# Mutational analysis of a minibinder against a Paenibacillus nucleotidyl transferase

The starting design was a 73-residue minibinder modeled against a nucleotidyl transferase of the AbiEii/AbiGii toxin family from Paenibacillus. All structures and effects on binding described here were computed, and none has been tested experimentally.

Target sequence: MHHLTNELQQVLKMTAKCLNSTNQKWLLGGSCSLILQEVKVHIPPRDIDLYADAKAVEMLHTAIKKWSVDEQELNKEGLYSSILSHYVLNDAQIELVGDFRISSNTFEYSVKVEDTLWTDAPEIELDGVQMCLTPLSHELIFNMLRERIDRYEAIAMRMREELEKHLPLLEKLVRHHWLEENQILLIAKLLEAPTLLRYMSKR

Starting binder sequence: MTPEQQKNRKKMLVRRAGRKIIRAFRRLGINPGKGVFRPLLMAALRAIGLEDFEFNFDAVWEYVKDYDDYMDD

Folding the sequences together gives this model.
């Protein structure tokens, strides 16, 4: 795939083969997910970011533990909470993120792979190796909460090209999470989707 | 851990230290140059006992100079 270096594609395929053998659900996220969905990312991905639910993350860790560089542990840092573990394969860094939550006094957002994201996750194939990607509706909210302006603007631009495709999951995510009114307003503005404003008055 | 895993952990820690430096400057609205970054990285590595670890500084700089900065993806 011309969007990823050959070196990173090899690491991704090797990793995905191991993870797929567990029959646990996982998603490829971050810059790799964005570039594979044709979001304009200025810097080529160098890392692999994997997301899973708490119930899956131990088996996934075990499948790639041969490349481990730390222990799988609960991490709480700033606004973030997750079960984290790290790996290195061929100089690429891999992060496995389980049960991810970002929260403050005014918002809370959780990455729920199986219950929320899975049915909308795009599937790709690299040389016969299957993997599912974090949906752009998720990535938009996630990068907005991380204040990644360049990222969420690029994601929104891509989503507007096929807004009707992304809107159902986006509405589900906005409806099911505690977001600030200004965050919902920003999403509606970025996507030119005023129908989302109805969720600002929802209690 | 195997010797290979131990070396890979040190490589990760160097990159992590570099990311923290860039993140700190970005929070101030500043993009530091390579010349400012190098001594800060070496000080950070000294603080965590990696002052003698041999690594490719230019590769680390290329990895972190455009780092997207709020959390590991």
């Amino acid at each position: 795939m011309h969007h990823l270096t050959n070196e990173l594609q090899q690491v991704l395929k090797m990793t995905a083969k191991c993870l797929n053998s567990t029959n646990q659900k996982w998603l490829l996220g971050g810059s790799c997910s964005l570039i594979l969905q044709e979001v304009k990312v200025h810097i080529p991905p160098r890392d692999i970011d994997l997301y899973a639910d708490a119930k899956a993350v131990e088996m996934l860790h075990t499948a790639i533990k041969k490349w481990s560089v730390d222990e799988q542990e609960l991490n709480k840092e700033g606004l973030y909470s997750s079960i984290l573990s790290h790996y290195v394969l061929n100089d690429a860094q891999i992060e496995l993120v389980g049960d991810f939550r970002i929260s403050s006094n005014t918002f809370e957002y959780s990455v729920k792979v199986e219950d929320t994201l899975w049915t909308d996750a795009p599937e790709i194939e690299l040389d016969g190796v299957q993997m599912c990607l974090t949906p752009l509706s998720h990535e938009l909210i996630f990068n907005m909460l991380r204040e990644r302006i360049d990222r969420y603007e690029a994601i929104a631009m891509r989503m507007r090209e096929e807004l009707e495709k992304h809107l159902p999951l986006l509405e589900k995510l906005v409806r099911h999470h505690w977001l600030e009114e200004n965050q919902i307003l920003l999403i509606a503005k970025l996507l030119e989707a005023p129908t989302l404003l109805r969720y600002m008055s929802k209690r | 851990m195997t010797p290979e895993q131990q070396k890979n952990r040190k490589k990760m820690l160097v990159r992590r230290a570099g990311r923290k430096i860039i993140r700190a400057f970005r929070r101030l609205g500043i993009n530091p140059g390579k010349g400012v970054f190098r001594p800060l990285l070496m000080a950070a590595l000294r603080a965590i006992g990696l002052e003698d670890f041999e690594f490719n500084f230019d590769a680390v700089w290329e990895y972190v100079k455009d780092y997207d900065d709020y959390m590991d993806d």

The binder's first helix lay across target V69, H86 and V88, with Q5 and R9 hydrogen bonding to the backbone of a target loop. Along the same helix, K11 and R15 engaged target D91, and R19 paired with target D47. From the third helix, Y63 met target R46, D47 and Q93. The acidic tail reached target R146, R148 and R151, with its D72 near target E95.

Each design was compared with the baseline, the best design up to that point. Mutations always refer to the binder.

## R15Y and D72W

Modeling suggested that, with R15Y and D72W, the binder lost affinity for the target. In helix 1, Y15 gave up the arginine's hydrogen bond to the backbone of target D91 and only grazed target Q93. In the tail, W72 replaced a like-charge encounter with packing and a hydrogen bond to target E95. The loss at position 15 may have outweighed that relief, and the baseline was unchanged.

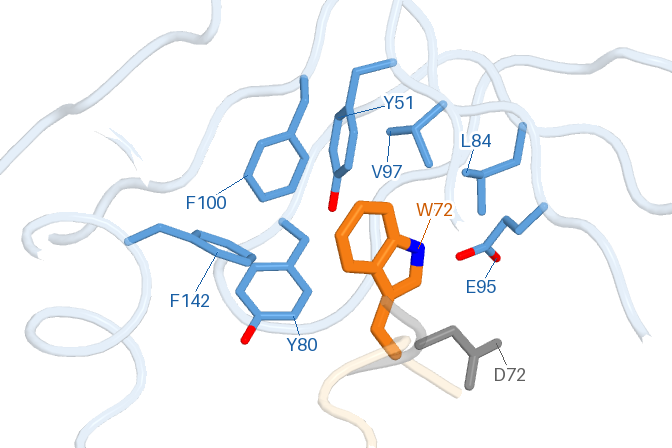
D72W near target Y80, E95, V97 and F100, with the old side chain in gray, the new one in orange and target residues in blue. In every panel, a dashed line is a polar contact in that particular model; the text counts only contacts that most of the models share.

## F57L and D72Y

The predicted outcome of F57L and D72Y was a gain in binding. The binder repositioned, and Y72 settled among target Y80, S82, L84, V97 and F100. It hydrogen bonded to target S82 and, through its backbone, to target E95 and R146. A phenol ring suits such a largely hydrophobic patch with a polar partner. Position 57, in helix 3, had no persistent target contact before or after, so Y72 was the likelier contributor. Both mutations were carried forward.

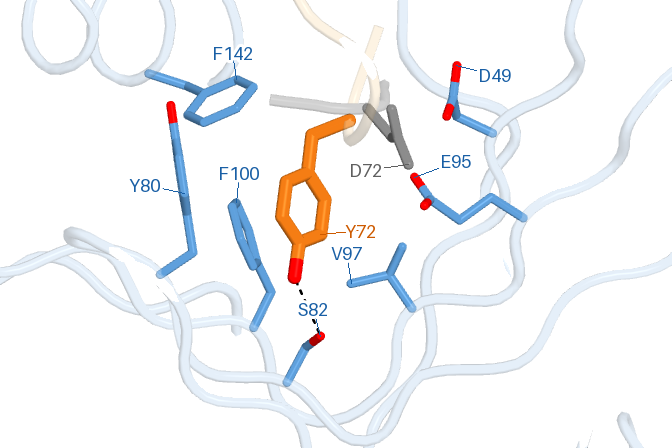
D72Y with target Y80, S82, E95, V97 and F100.

## M71P and Y72D

The M71P/Y72D variant showed poorer predicted binding. In the tail, P71 lost the methionine's contact with target E77, while D72 traded the tyrosine's packing for a salt bridge with target R146. The binder moved, and its R15 lost a hydrogen bond to target Q93. The new charge pair apparently could not make up for these losses, and neither mutation was kept.

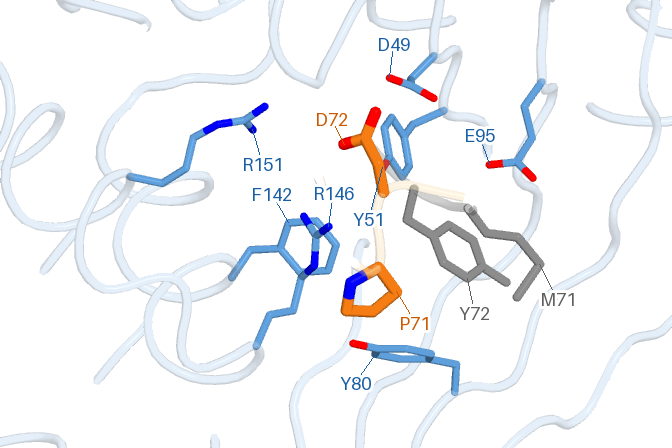
Y72D and M71P with target D49, Y80, E95 and R146.

## R9L and R19S

Together, R9L and R19S were predicted to hurt binding severely. In the baseline's first helix, R9 lay against target V69 and hydrogen bonded to its backbone, and R19 formed a salt bridge with target D47. Leucine cannot donate that side-chain bond, and serine is short and uncharged. The variant could not be placed reliably on the target, leaving its contacts unknown, and it was discarded.

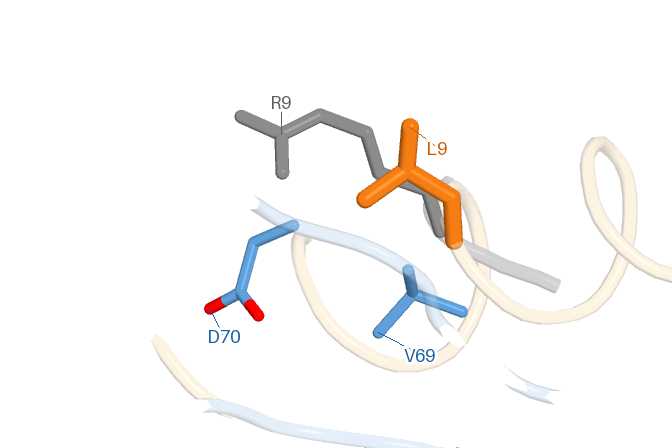
R9L near target V69 and D70, with the variant overlaid on the earlier design's pose.

## E62D and Y70I

For E62D and Y70I, the computed result was a gain in binding over the baseline. In helix 3, E62 had only brushed target R46, whereas D62 hydrogen bonded to it through its own backbone. In the tail, I70 gave up the tyrosine's contacts with target E77, and D73 gained a hydrogen bond to the backbone of target S31. Neither new side chain made a lasting contact, so the benefit may have been indirect. This design became the baseline.

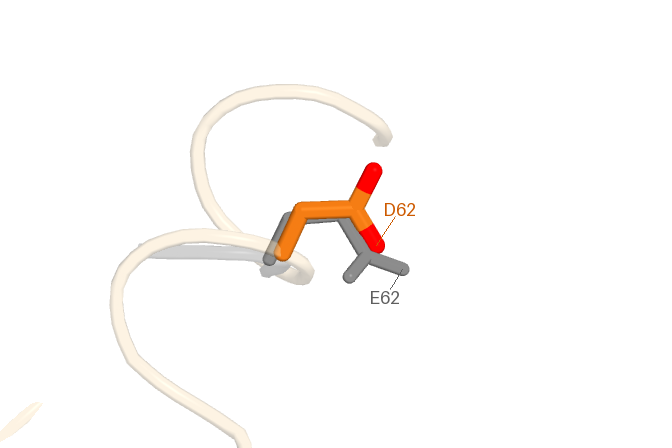
E62D, with no target residue near enough to be drawn.

## Q5H and R9M

Modeling suggested that Q5H and R9M sharply reduced affinity. Both altered helix 1, where Q5 had hydrogen bonded to the backbone of target K65, K66 and S68, and R9 to that of target V69. Histidine is less flexible than glutamine, and methionine lacks a side-chain donor, so this grip on the target loop was plausibly weakened. No dependable binding arrangement emerged, and the baseline stood.

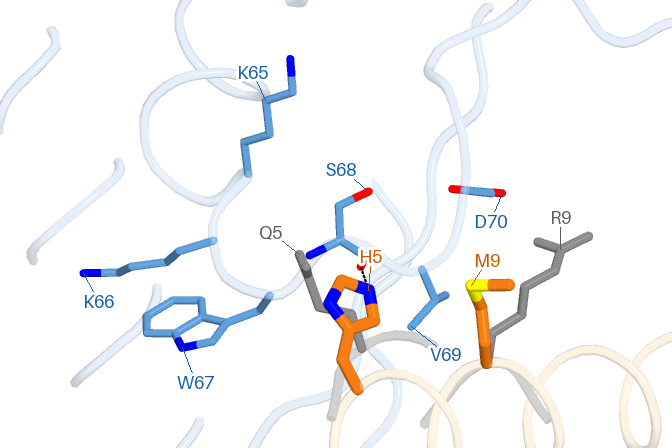
Q5H and R9M beside the target stretch from K65 to D70.

## R15T and M71F

The expected outcome of R15T and M71F was a large loss of binding. T15 still hydrogen bonded to target Q93 but lacked the arginine's salt bridge and hydrogen bond with target D91. F71 rested against target Y80, whereas methionine had contacted target E95. The binder shifted, and its D69 lost salt bridges with target R146 and R148. Electrostatic anchoring thus appeared weaker in both helix and tail, and the pair was dropped.

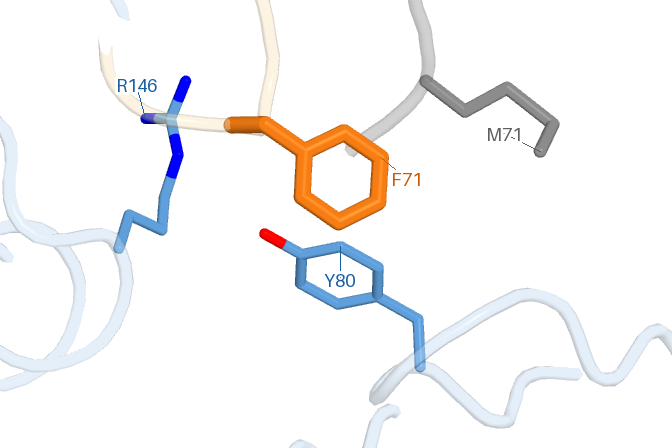
M71F near target Y80 and R146, with the old binder overlaid on the new pose.

## M1L and Y63D

The M1L/Y63D variant showed much poorer predicted binding, with no trustworthy placement on the target. The N-terminal M1 had touched target V69, and Y63 had lain against target R46 while hydrogen bonding to target D47. Leucine preserves hydrophobic character, whereas aspartate removes a ring and would bring negative charge near target D47. Y63D was therefore the more probable cause, although it was not isolated. Neither mutation was retained.

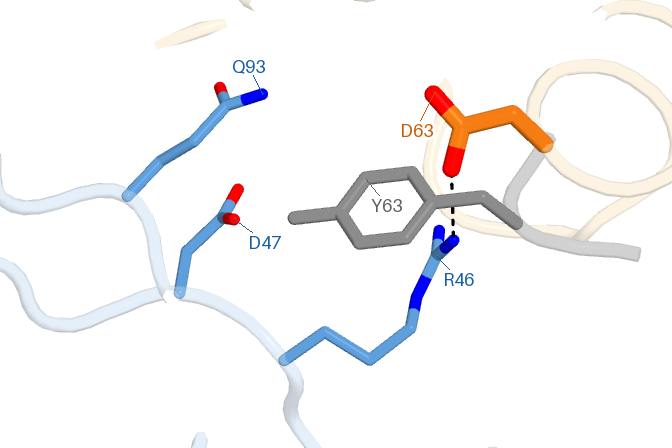
Y63D with target R46, D47 and Q93.

## M12F and I70Y

Combining M12F with I70Y was predicted to hurt binding. In helix 1, F12 kept the methionine's contacts with target V69, H86 and Q93. The restored Y70 engaged target R146, E147 and R148, but neighboring D69 lost its salt bridges with those arginines, and Y72 no longer packed against target S82. The ring at position 70 may have displaced more useful tail interactions. The baseline remained in place.

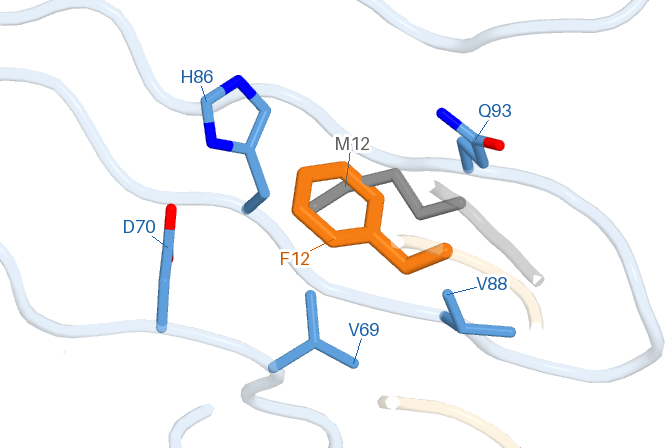
M12F among target V69, H86, V88 and Q93.

## N8W and R15H

For N8W and R15H, both in helix 1, predicted binding fell far below the baseline. W8 retained contact with target V88 and also reached target D91. H15, shorter than arginine and mostly neutral, lost the bonds to target D91 and only skimmed target Q93. Farther away, binder D69 lost its salt bridge with target R146. The result was consistent with a preference for arginine at position 15, and the design was set aside.

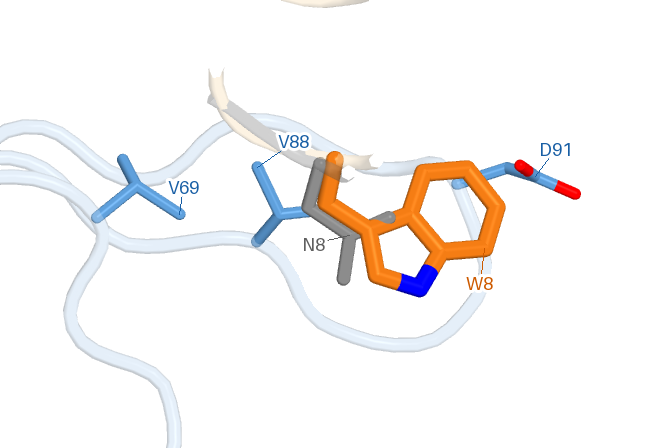
N8W with target V69, V88 and D91.

## D66N and Y72H

Modeling suggested that, with D66N and Y72H, the binder lost substantial affinity. D66 had contacted target I43, and asparagine preserves its size while removing its charge. Histidine at position 72 offers a smaller, more polar ring, probably a poorer match for the patch around target Y80, V97 and F100. The modeled complex was too uncertain to test that explanation, and neither tail mutation was adopted.

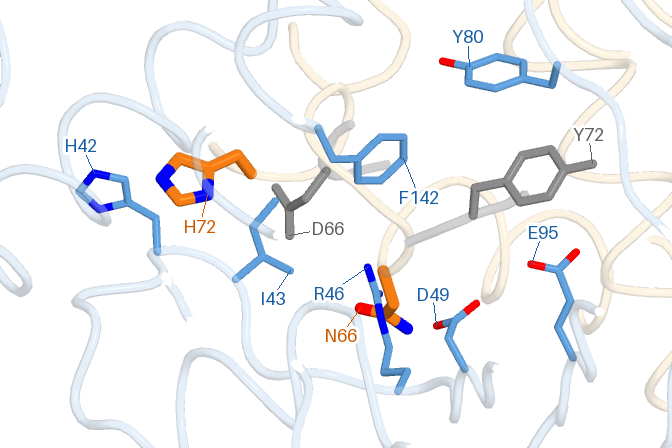
Y72H and D66N near target I43, R46, Y80 and E95, with the variant overlaid on the earlier design's pose.

## M71A and Y72D

The computed outcome of M71A and Y72D was a large loss of binding. A71 lost the methionine's packing against target E95, and D72 made only a glancing contact with that residue in place of the tyrosine's network. The binder moved, and its D69 and D73 lost bonds to target R146 and S31, respectively. Shrinking both side chains probably left the tail poorly anchored, and the baseline was retained.

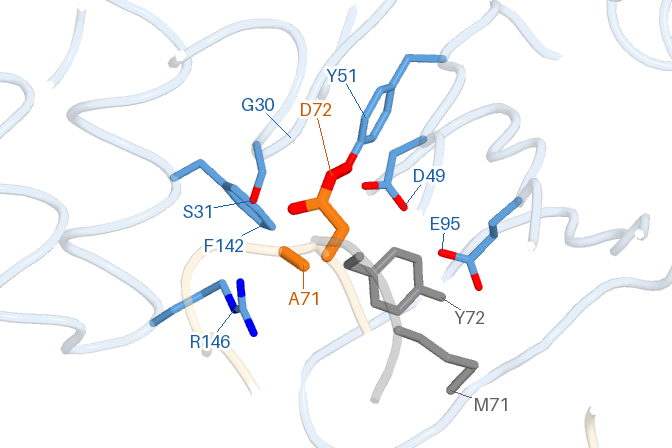
Y72D and M71A with target S31, D49, E95 and R146.

## M12F and Y72D

The M12F/Y72D variant showed poorer predicted binding. F12 stayed against target V69 and H86 but lost target Q93. D72 gave up the aromatic packing and sat near the like charges of target D49 and E95, while binder D73 lost hydrogen bonds to target S31, R146 and R151. The aspartate's contacts varied between designs, so missing tyrosine interactions offered a more consistent explanation than repulsion alone. The pair was not kept.

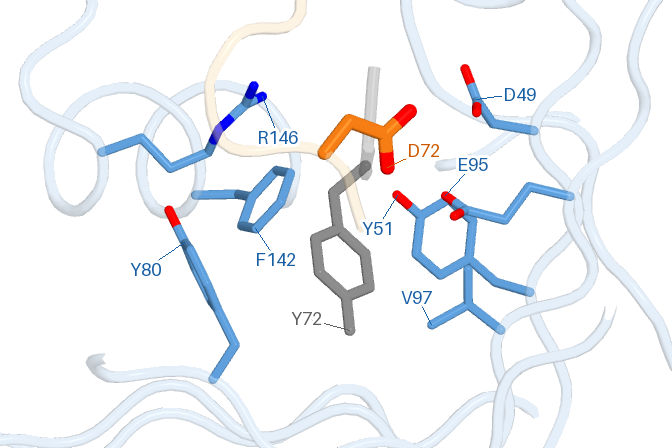
Y72D with target D49, Y80, E95 and V97.

## D69E and D73S

The tail mutations D69E and D73S were predicted to impair binding greatly. E69 kept the negative charge but only brushed target R146 and R148, with which D69 had formed salt bridges. S73 lost the aspartate's salt bridge with target R151 and its hydrogen bonds to target S31, D49, R146 and R151. The binder also repositioned. This basic region seemed to need well-placed carboxylates, and the baseline was unchanged.

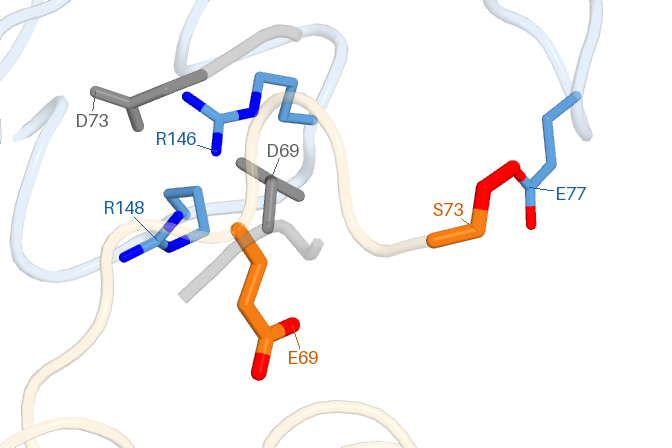
D73S and D69E near target E77, R146 and R148, with the old binder overlaid on the new pose.

## K11L and M71Y

For K11L and M71Y, the predicted result was better binding than the baseline. In helix 1, L11 surrendered the lysine's salt bridge with target D91. In the tail, Y71 kept contact with target E95 and extended across target L84 and H86, while binder Y63 gained packing and a hydrogen bond with target Q93. Broader coverage of the target's strands plausibly outweighed the lost charge pair, although the mutations were not separated. Both entered the baseline.

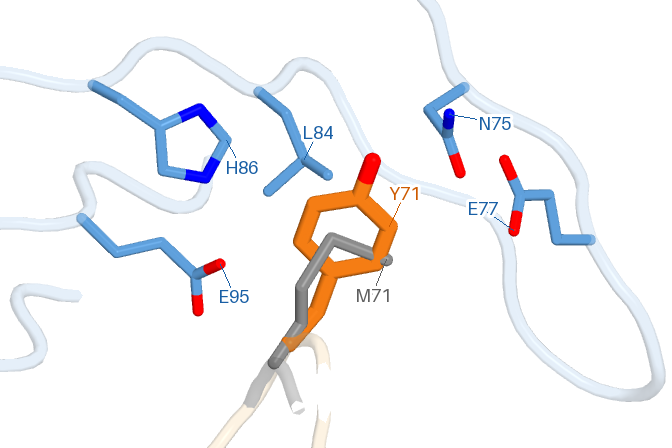
M71Y with target N75, E77, L84, H86 and E95.

## Q5W and Y71L

Modeling suggested that Q5W and Y71L caused a steep drop in affinity, and no credible bound arrangement was found. Bulky tryptophan was unlikely to reproduce the glutamine's hydrogen bonds to the backbone of target K65, K66 and S68. Leucine offers less surface than tyrosine for covering target L84, H86 and E95. Either change could have been responsible, and both were discarded.

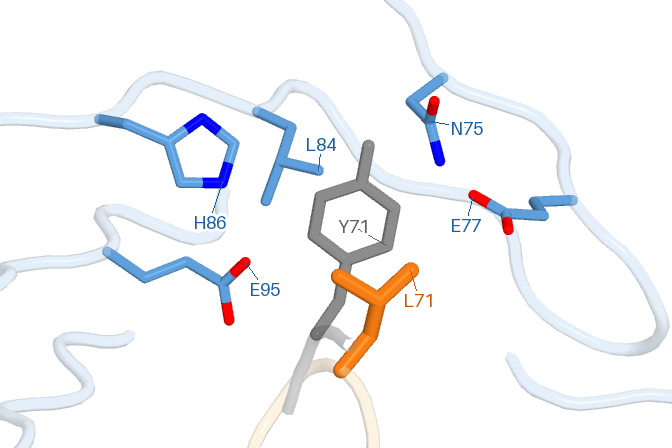
Y71L with target N75, E77, L84, H86 and E95.

## R16H and D73V

The expected outcome of R16H and D73V was a large loss of binding. In helix 1, R16 had made only marginal contact with target H86, and H16 made no lasting contact. V73 lost the aspartate's polar network, including the salt bridge with target R151, and merely grazed target Y80 and R146 as the binder shifted. Removing the aspartate was the likelier cause, and the baseline stood.

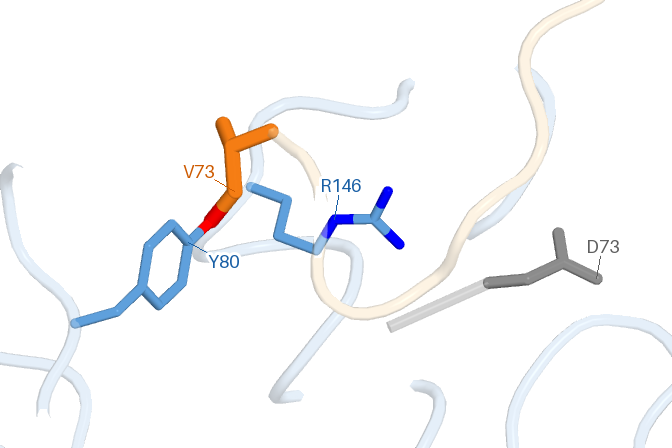
D73V near target Y80 and R146, with the old binder overlaid on the new pose.

## The final design

The best design carried K11L, F57L, E62D, Y70I, M71Y and D72Y. It was predicted to bind far better than the starting design, and its interface was modeled with confidence.

Final binder sequence: MTPEQQKNRKLMLVRRAGRKIIRAFRRLGINPGKGVFRPLLMAALRAIGLEDFEFNLDAVWDYVKDYDDIYYD

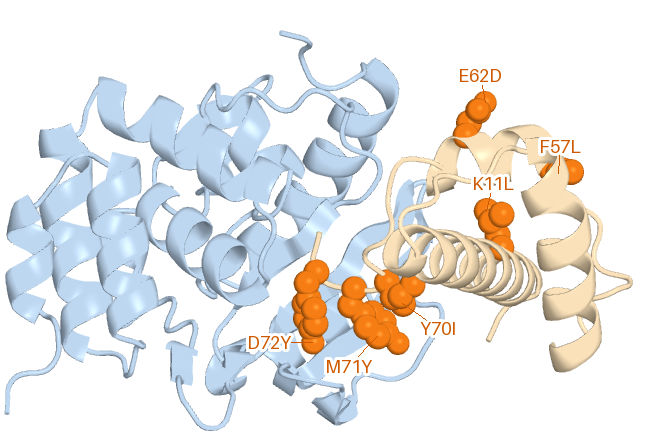
The final complex, with the target in pale blue, the binder in pale orange and side chains that differ from the start as orange spheres.

## What the predictions favor

Because mutations were made in pairs, preferences at single positions remained inferences. In helix 1, the predictions favored Q5 and R9 as hydrogen-bond donors to the target backbone between K65 and V69, R15 for target D91 and Q93, and R19 for target D47. M12 supplied nonpolar packing, while K11 proved replaceable. In helix 3, Y63 provided a ring against target R46 and a hydrogen bond to target D47.

In the tail, the predictions favored tyrosine at position 71 across target L84 and H86, and at position 72 among target Y80, S82, V97 and F100. Aspartates at positions 69 and 73 matched target R146, R148 and R151. Added bulk alone was not enough, since designs containing F12, F71 or W72 lost predicted affinity. The changes to avoid were replacing the helix 1 donors, introducing a small or acidic residue at position 63 or 72, and lengthening D69 or neutralizing D73.